Mutating an antibody Fv against a Sulfitobacter RimI-like acetylase

The target is a ribosomal protein S18 acetylase RimI-like enzyme from Sulfitobacter.

Target sequence: MTPVMIRPARALDAGKLADILAAANSTLEWLPDLYTSAEEIKLIGIMIEANWVRMAIVDDEIAGFIARKGTEIHALALRPNLQGTGVARTLMLDAQRNAKKLGLWSYQANDRATRFYGKAGFIEVARTDGADNDAHLPDIRFEWYREEV

Starting Fv, with heavy (H:) and light (L:) chains each numbered sequentially: VH: EVQLQESGPSLVKPSQTLSLTCSVTGDSVTNGFWSWIRKFPGNKLEYMGYISIKGSTYYHPSLKSRISITRDTSKNQYYLQLNSVTTEDTATYYCARLSLDYWGQGTSVTVSS VL: DIVLTQSPATLSVTPGDSVSLSCRASQSVDFHLHWYQQKSHESPRLLIKYLAILESGIPSRFSGSGSGTDFTLSINSVETEDFGMYFCQQSSQRPKTFGGGTKLEIK

Folding the sequences together gives this model.
Amino acid sequence: MTPVMIRPARALDAGKLADILAAANSTLEWLPDLYTSAEEIKLIGIMIEANWVRMAIVDDEIAGFIARKGTEIHALALRPNLQGTGVARTLMLDAQRNAKKLGLWSYQANDRATRFYGKAGFIEVARTDGADNDAHLPDIRFEWYREEV
Amino acid sequence: EVQLQESGPSLVKPSQTLSLTCSVTGDSVTNGFWSWIRKFPGNKLEYMGYISIKGSTYYHPSLKSRISITRDTSKNQYYLQLNSVTTEDTATYYCARLSLDYWGQGTSVTVSS
Amino acid sequence: DIVLTQSPATLSVTPGDSVSLSCRASQSVDFHLHWYQQKSHESPRLLIKYLAILESGIPSRFSGSGSGTDFTLSINSVETEDFGMYFCQQSSQRPKTFGGGTKLEIK
């Protein structure tokens, strides 16, 4: 099993992370194209500037990233060829280790993501018509709370 | 290209119902979320609500008791009804796509006896 | 509701001047802050989305910056077509809210 390294993203990583997000989104036939490549790079750059972004590194290559502000996860994306290899789980465990609770929104149509969040211990708490997300597609609110004994 | 056009009366008496129509061209009213926004004298903008792809609605809490947004898919139109108007409802009313990237030209409505 | 406070209320300038318009939020809206222009007798026009992303067709003399609660719209070398009203708008929380506007007028 190749080790997964986690580190903060830097401004110079924005282009590669945009490529990863675009590649991941391209596997979702129901998701419209929302942004140009330049717009995606700028959006990711804003999140990096705010220190939201941590990256997974496998074999010296960026494998995926998570964008999180406090308890809110805003993005989780992997290279398509690394799905199902534990990279997303490693990114999620990194986030869970540093929080007492986490929340996120996932599209209702994204079956892979919703199964992943369930296995990661998230519970569904709401569904919406999608008016507040960029794609205007129905989404699900997932929340996770760290166990206390 | 998406275009929106408001129509309806320019003068409404207090206590009556304001009814406005938005005609949509370049897209289907069933392919998106469609909003109403108003601008009061003094340039205050208020987001009033939307109708969804499936026909469900969201209304600003302060208007919830008086507002209705509906649509007619065969005419490719959606509508605003605002009941029991007062002079404080005098405004320019806009229809717009939910992301607020396309707006109608606006229609001025005065509530006055 | 998230209150957006724009300042100044009116800004009088000569074409060619560079200007900055302020928008302050009552609580963090992260990067969910947008800017609109409305010229006399026209509808609002989206200029900048998500803090700093210029809408297609908007001249590059417009730019947005800021963080969390304090935001700035900058116009480098104002042109005669730029006079009018400018509004900020947040989409972080319902209801969506707008600032009170800044009027950019010729000196």
């Amino acid at each position: 099993m190749t080790p997964v390294m986690i580190r903060p993203a830097r401004a110079l990583d924005a282009g590669k992370l945009a490529d990863i997000l675009a590649a991941a989104n391209s596997t979702l036939e129901w998701l419209p194209d929302l942004y140009t490549s330049a717009e995606e790079i700028k959006l990711i750059g804003i999140m990096i500037e705010a220190n939201w972004v941590r990256m997974a590194i496998v074999d010296d290559e960026i494998a995926g990233f998570i964008a999180r502000k406090g308890t809110e996860i805003h993005a989780l994306a992997l290279r398509p060829n690394l799905q199902g290899t534990g990279v997303a789980r490693t990114l999620m465990l990194d986030a869970q280790r540093n929080a007492k609770k986490l929340g996120l929104w996932s599209y209702q149509a994204n079956d892979r993501a919703t199964r992943f969040y369930g296995k990661a211990g998230f519970i569904e708490v709401a569904r919406t018509d999608g008016a507040d997300n960029d794609a205007h597609l129905p989404d699900i609110r997932f929340e996770w709370y760290r166990e206390e004994v | 290209e998406v275009q929106l056009q408001e129509s309806g009366p320019s003068l409404v008496k207090p206590s009556q119902t304001l009814s406005l129509t938005c005609s949509v061209t370049g897209d289907s009213v069933t392919n998106g979320f469609w909003s109403w926004i108003r601008k009061f004298p003094g340039n205050k903008l208020e987001y009033m609500g939307y109708i969804s792809i499936k026909g469900s609605t969201y209304y600003h809490p302060s208007l919830k008791s008086r507002i209705s947004i509906t649509r007619d898919t065969s005419k490719n139109q959606y509508y605003l009804q605002l009941n029991s108007v007062t002079t404080e409802d005098t405004a320019t009313y806009y229809c717009a796509r939910l992301s607020l990237d396309y707006w109608g030209q606006g229609t001025s409505v005065t509530v006055s006896s | 509701d998230i209150v957006l406070t724009q300042s100044p209320a009116t800004l009088s300038v000569t074409p060619g001047d560079s200007v900055s318009l302020s928008c302050r939020a009552s609580q963090s809206v992260d990067f969910h802050l947008h800017w609109y222009q409305q010229k006399s007798h026209e509808s609002p026009r989206l200029l900048i989305k998500y803090l700093a992303i210029l809408e297609s067709g908007i001249p590059s003399r417009f730019s947005g910056s800021g963080s969390g609660t304090d935001f700035t719209l900058s116009i480098n070398s104002v042109e005669t077509e730029d006079f009018g009203m400018y509004f900020c708008q947040q989409s972080s929380q319902r209801p969506k809210t707008f600032g009170g506007g800044t009027k950019l007028e010729i000196k």

Every structure and outcome described here is a computed prediction, and none comes from an experiment.

The L:H32→R variant's predicted engagement with the target intensifies. The histidine, in CDR-L1, has no lasting contact with the target, whereas the arginine forms a salt bridge with target D134. That aspartate lies in an acidic loop along with D129 and D132 (residues without a prefix belong to the target). Arginine is longer than histidine and reliably positive, so it plausibly reaches a carboxylate that the ring could not. The variant becomes the parent sequence, on which further mutations are made.

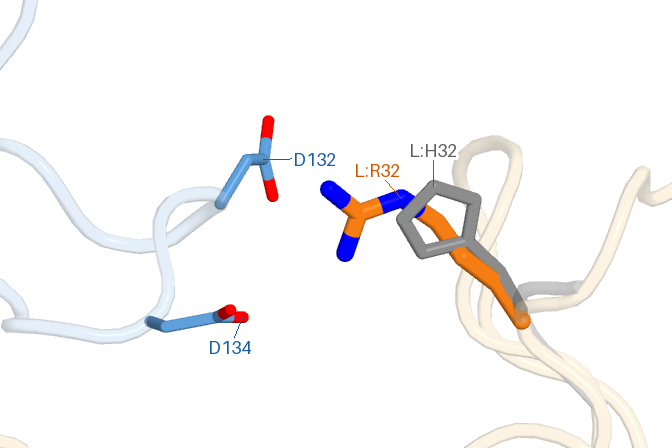
L:H32→R beside target D132 and D134, with the old side chain in gray, the new one in orange and target residues in blue. Here and below, any dashes link polar atoms that lie close in one sampled model; the description keeps to bonds found in a majority of the models.

The L:K96→R variant is assessed next, and its predicted binding is weaker than that of the parent sequence. The CDR-L3 lysine makes no persistent contact, while the arginine gains a salt bridge with D132 and a hydrogen bond to the backbone of A131. These gains do not explain the decline. One possibility is that D132, already paired with L:R94, has little to offer another arginine. L:K96 stays.

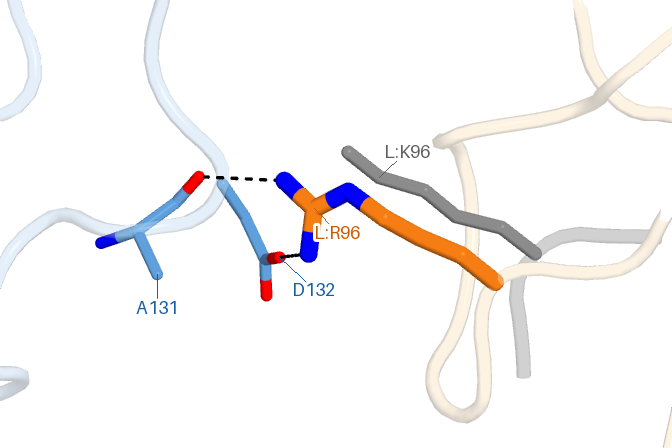
L:K96→R near target A131 and D132.

Next to the parent sequence, the H:F33→H variant is predicted to bind the target far worse. The phenylalanine in CDR-H1 rests against D129, A131 and H136 of the acidic loop. With histidine in its place, the complex can no longer be modelled reliably, so no new contacts can be described. A smaller, more polar ring probably makes a poorer surface for the methyl group of A131 and its neighbors. The phenylalanine is retained.

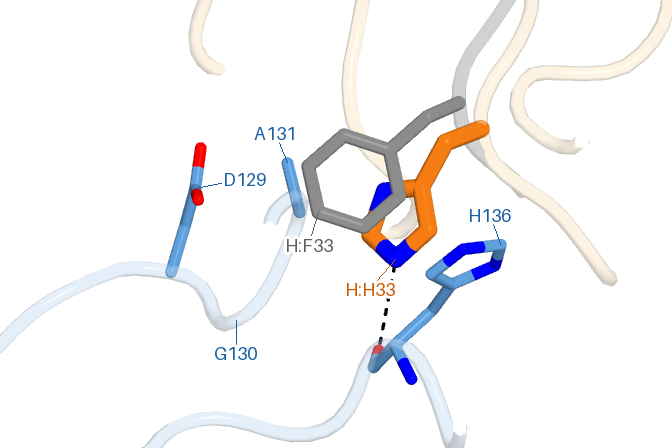
H:F33→H with target D129, G130, A131 and H136.

The L:R94→W variant is expected to show much weaker binding than the parent sequence. This CDR-L3 arginine lies against D132 and forms a salt bridge with it, whereas the tryptophan variant has no dependable placement on the target. An indole is bulky, rigid and uncharged, and it cannot neutralize an aspartate. The size of the loss suggests that the charge pair helps anchor the Fv, although poor fit of the ring may also contribute. The mutation is discarded.

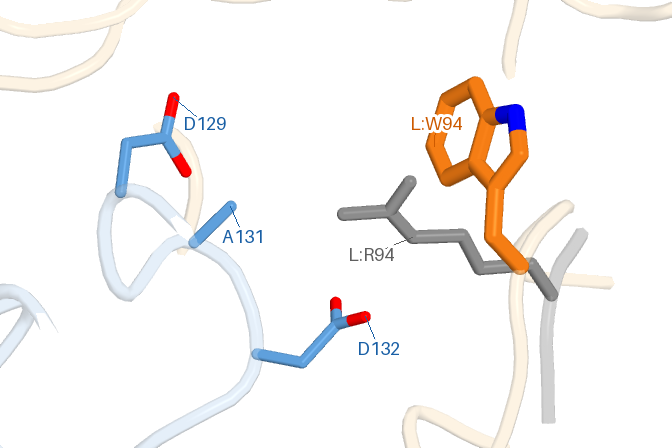
L:R94→W with target D129, A131 and D132.

With L:S28→E and L:A52→Q together, the variant's modelled engagement with the target fades. In CDR-L1, the serine's light contact with K69, on a target strand, becomes a glutamate salt bridge. In CDR-L2, the alanine only grazes K42 and I46 on a target helix, while the glutamine lies against I46. L:Y50 also gains a hydrogen bond to Y35.

However, L:D30 loses its own salt bridge with K69, and both L:F31 and L:L51 lose their packing against I46. The new side chains appear to take over partners that their neighbors already engage. Neither mutation can be blamed individually, and neither is kept.

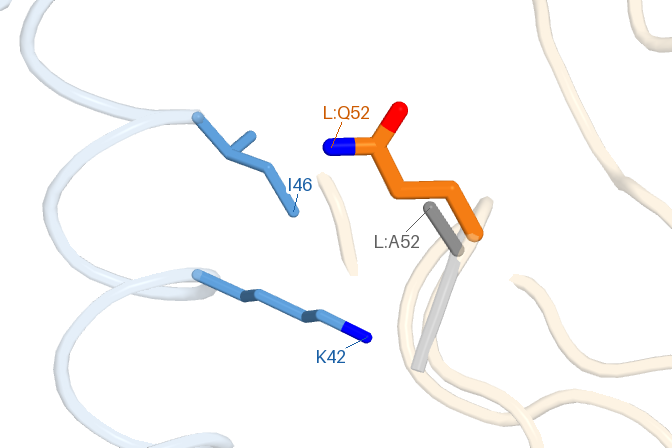
L:A52→Q, one of this variant's two mutations, beside target K42 and I46.

For the L:A52→N variant, computed binding is far weaker than that of the parent sequence. The alanine's slight contact with K42 and I46 gives way to a complex too uncertain to interpret. Asparagine holds a polar amide close to the backbone, where it may sit poorly against the hydrocarbon of I46 or disturb the shape of CDR-L2. The parent sequence is unchanged.

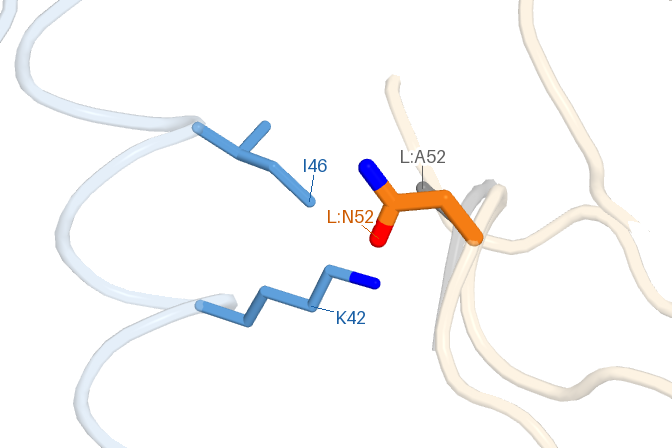
L:A52→N beside target K42 and I46.

Compared with the parent sequence, the H:S99→H variant is expected to bind worse. The CDR-H3 serine just brushes H136. The histidine presses against D134 and H136, and it hydrogen bonds to H136 and to the backbone of D134. The contacts alone would suggest an improvement and do not account for the result. Burying polar groups carries a cost in lost water interactions, which these bonds may fail to repay. H:S99 remains.

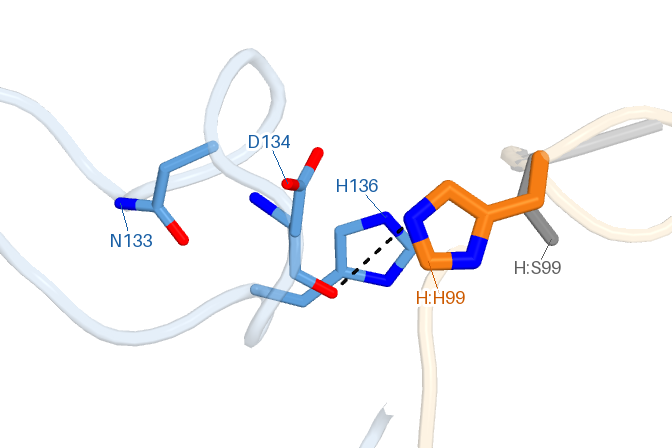
H:S99→H with target N133, D134 and H136.

The variant combining H:K54→E and L:A52→V is predicted to show stronger binding than the parent sequence. Heavy position 54, in CDR-H2, has no stable target contact as either lysine or glutamate. At light position 52, valine turns the alanine's marginal contact into packing against K42 and I46. A compact nonpolar side chain suits isoleucine and the aliphatic stem of lysine, which may be why this variant fares better than those with an amide here.

The gain comes even though the framework residue L:K49 loses its salt bridge with E39 and L:Y50 loses its packing against Y35 and L43. Valine offers the more visible explanation, but it is not tested alone, and the charge reversal could act indirectly. Both mutations enter the parent sequence.

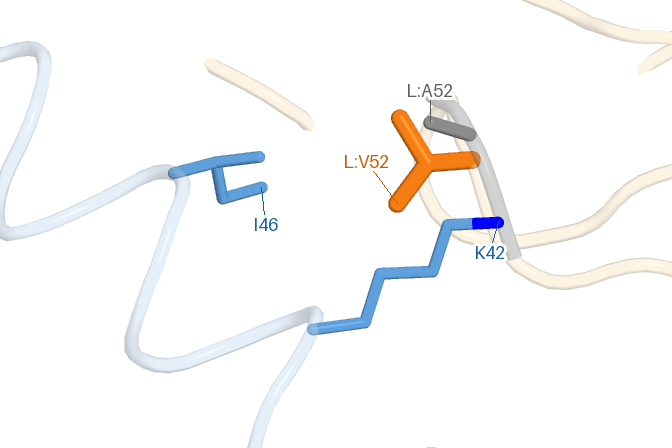
L:A52→V, one of this variant's two mutations, beside target K42 and I46.

When H:F33→H is tried on this updated parent sequence, predicted engagement with the target fades sharply. As before, phenylalanine lies against D129, A131 and H136, and the histidine variant cannot be placed with any certainty. The changes in CDR-H2 and CDR-L2 evidently do not relieve the dependence on this ring, and H:F33 is kept.

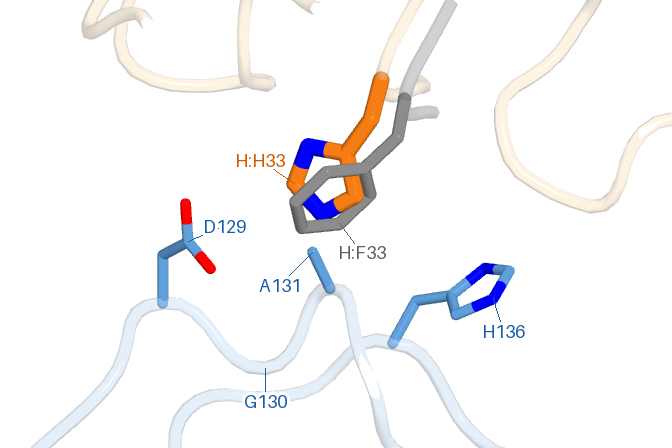
H:F33→H on the updated parent sequence, with target D129, G130, A131 and H136.

The next variant carries H:L98→Q and L:R94→M, and its predicted binding is much weaker than that of the parent sequence. The CDR-H3 leucine normally sits against A131 and H136, the same residues that H:F33 covers, while the arginine pairs with D132. No reliable complex emerges for the variant. Glutamine makes a nonpolar contact polar, and methionine keeps a long, flexible side chain but drops the charge. Either change could be responsible, and both are set aside.

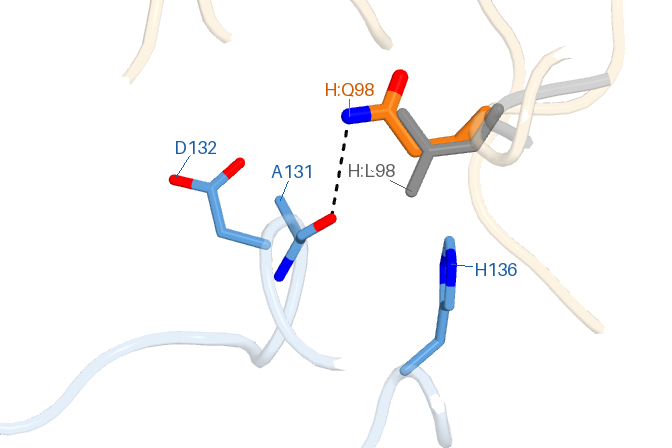
H:L98→Q, one of this variant's two mutations, with target A131, D132 and H136.

Next to the parent sequence, the variant with H:S99→G and L:R94→L binds far worse in the model. Its position on the target is again unresolved. Glycine removes a side chain that only skims H136 and may loosen CDR-H3, while leucine cannot form the salt bridge with D132. The two effects are not separated, but every variant lacking L:R94 suffers a large loss, consistent with a need for positive charge there. Neither mutation is carried forward.

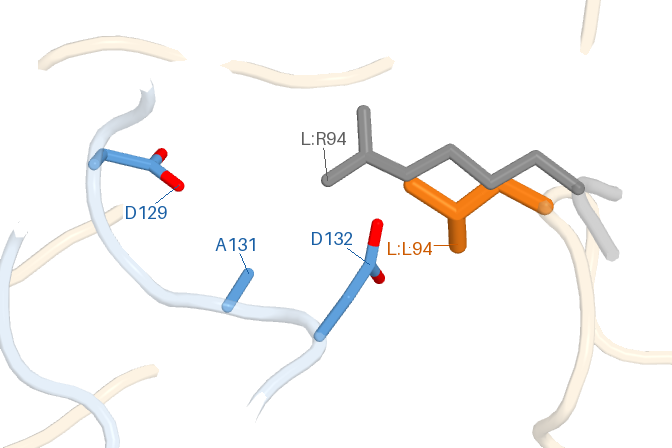
L:R94→L, with the variant laid onto the earlier design's pose, near target D129, A131 and D132.

The H:F33→W variant is expected to bind much more weakly than the parent sequence. Tryptophan preserves aromatic character, yet the phenylalanine's fit against D129, A131 and H136 is replaced by no well-defined binding mode. Since a smaller ring and a larger one both fare badly, the site seems to select for size and shape, and perhaps for a ring without polar nitrogen. Phenylalanine stays.

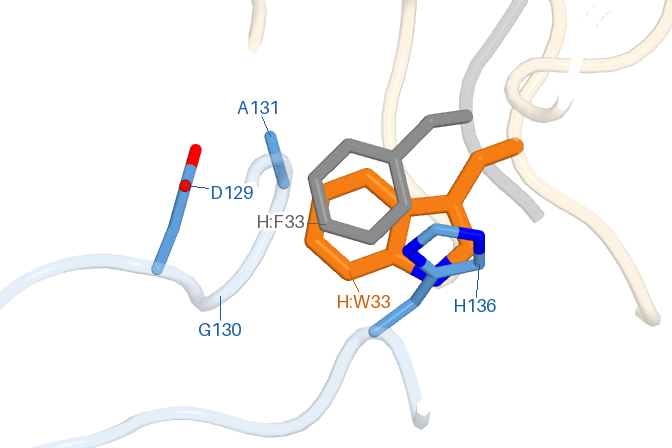
H:F33→W with target D129, G130, A131 and H136.

The L:R32→M variant's computed engagement with the target remains steady. Methionine gives up the salt bridge with D134 and finds no lasting contact of its own, and L:Y50 also loses its hydrogen bond to D134. The contacts do not explain why these losses cost so little. The result qualifies the earlier reading of L:H32→R: the benefit may come partly from replacing histidine with a long, flexible side chain, or the salt bridge may matter less in the present background. With no clear gain from methionine, L:R32 remains.

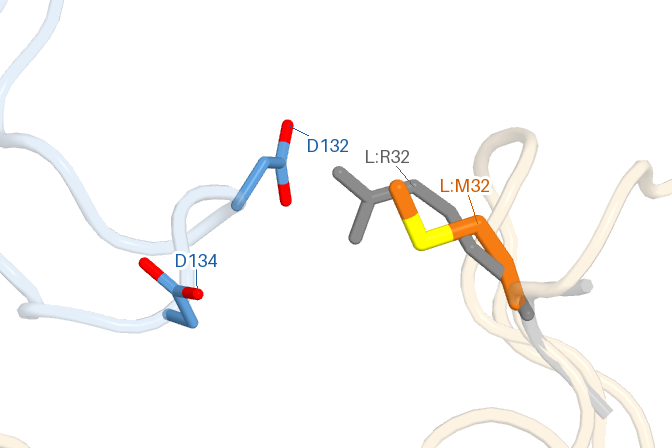
L:R32→M beside target D132 and D134.

For the variant pairing H:S56→N with L:F31→L, modelled binding is weaker than that of the parent sequence. The CDR-H2 serine lightly touches D129, a contact that asparagine does not maintain. In CDR-L1, phenylalanine nestles against I46 and W52, whereas leucine only skims I46, M47 and W52. A broad aromatic ring probably covers this hydrophobic patch better, though the loss cannot be assigned to one mutation. L:Y50 regains its packing against Y35, but this is not enough, and both mutations are dropped.

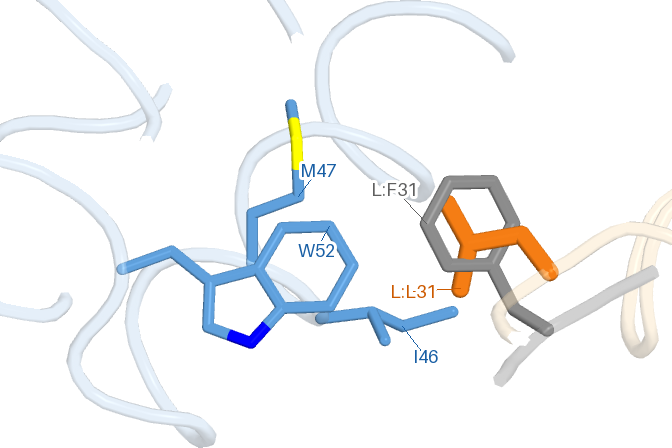
L:F31→L, one of this variant's two mutations, with target I46, M47 and W52.

Relative to the parent sequence, the H:I53→P variant is predicted to bind the target better. The CDR-H2 isoleucine has only a glancing contact with H136, and proline has no consistent contact at all, so direct interactions do not explain the gain. Proline restricts the backbone and may steady the loop next to H:Y50, which hydrogen bonds to D129 and lies against D129 and A131. The mutation joins the parent sequence.

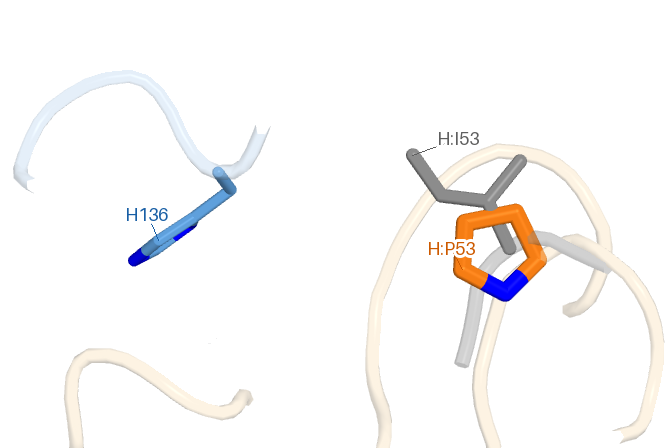
H:I53→P near target H136.

The H:S56→D variant is expected to show weaker binding than the parent sequence. The serine's faint contact with D129 disappears when aspartate replaces it. A carboxylate placed near an acidic loop is likely to be repelled, which is a reasonable explanation for the decline. The serine is retained.

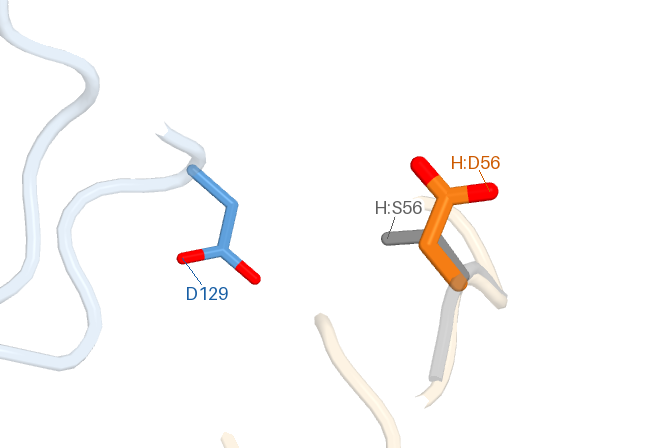
H:S56→D near target D129.

The H:S56→T variant's predicted engagement with the target holds steady. Threonine keeps the hydroxyl group and grazes D129 just as serine does. The position appears to accept a small, neutral hydroxyl side chain, with no evident benefit from the extra methyl group. The parent sequence is left as it is.

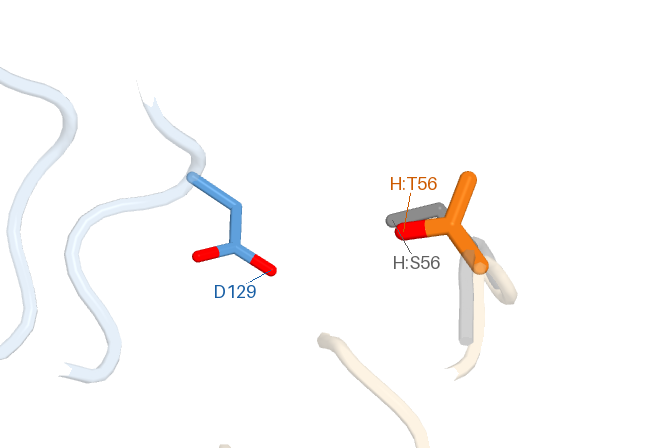
H:S56→T near target D129.

The best design overall carries H:I53→P, H:K54→E, L:H32→R and L:A52→V. It is predicted to bind far better than the starting Fv, and its interface is modelled with confidence.

Final sequence: VH: EVQLQESGPSLVKPSQTLSLTCSVTGDSVTNGFWSWIRKFPGNKLEYMGYISPEGSTYYHPSLKSRISITRDTSKNQYYLQLNSVTTEDTATYYCARLSLDYWGQGTSVTVSS VL: DIVLTQSPATLSVTPGDSVSLSCRASQSVDFRLHWYQQKSHESPRLLIKYLVILESGIPSRFSGSGSGTDFTLSINSVETEDFGMYFCQQSSQRPKTFGGGTKLEIK

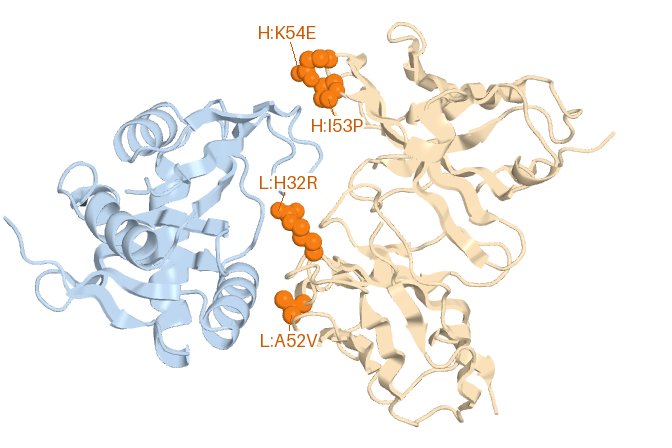
The whole final complex, with the target in pale blue, the binder in pale orange and the side chains that differ from the start as orange spheres.

The predictions favor a binder that meets the target's acidic loop with close packing and well-placed positive charge. Phenylalanine at H:33 and arginine at L:94 have the strongest support, the first covering D129, A131 and H136 and the second pairing with D132. H:L98 adds nonpolar packing against A131 and H136, although it is never changed alone, and the unmutated H:Y50 and L:Y50 hydrogen bond to D129 and D134. L:R32 bridges to D134 and hydrogen bonds to the backbone of D132, but methionine serves about as well. Behind these contacts, the predictions prefer proline to isoleucine at H:53 and accept serine or threonine at H:56.

On the target's helix and the adjoining surface, the models favor nonpolar side chains: the aromatic L:F31 against I46, M47 and W52, the compact L:V52 against I46, and L:I53 against E39 and L43. The charge of K69 is already met by L:D30, supported by a hydrogen bond from L:S28.

The predictions argue against histidine or tryptophan at H:33, uncharged replacements at L:94, amides at L:52 and an acid at H:56. They also disfavor adding polar contacts to target residues that are already engaged, as with arginine at L:96 or histidine at H:99, where the extra bonds come with weaker predicted binding.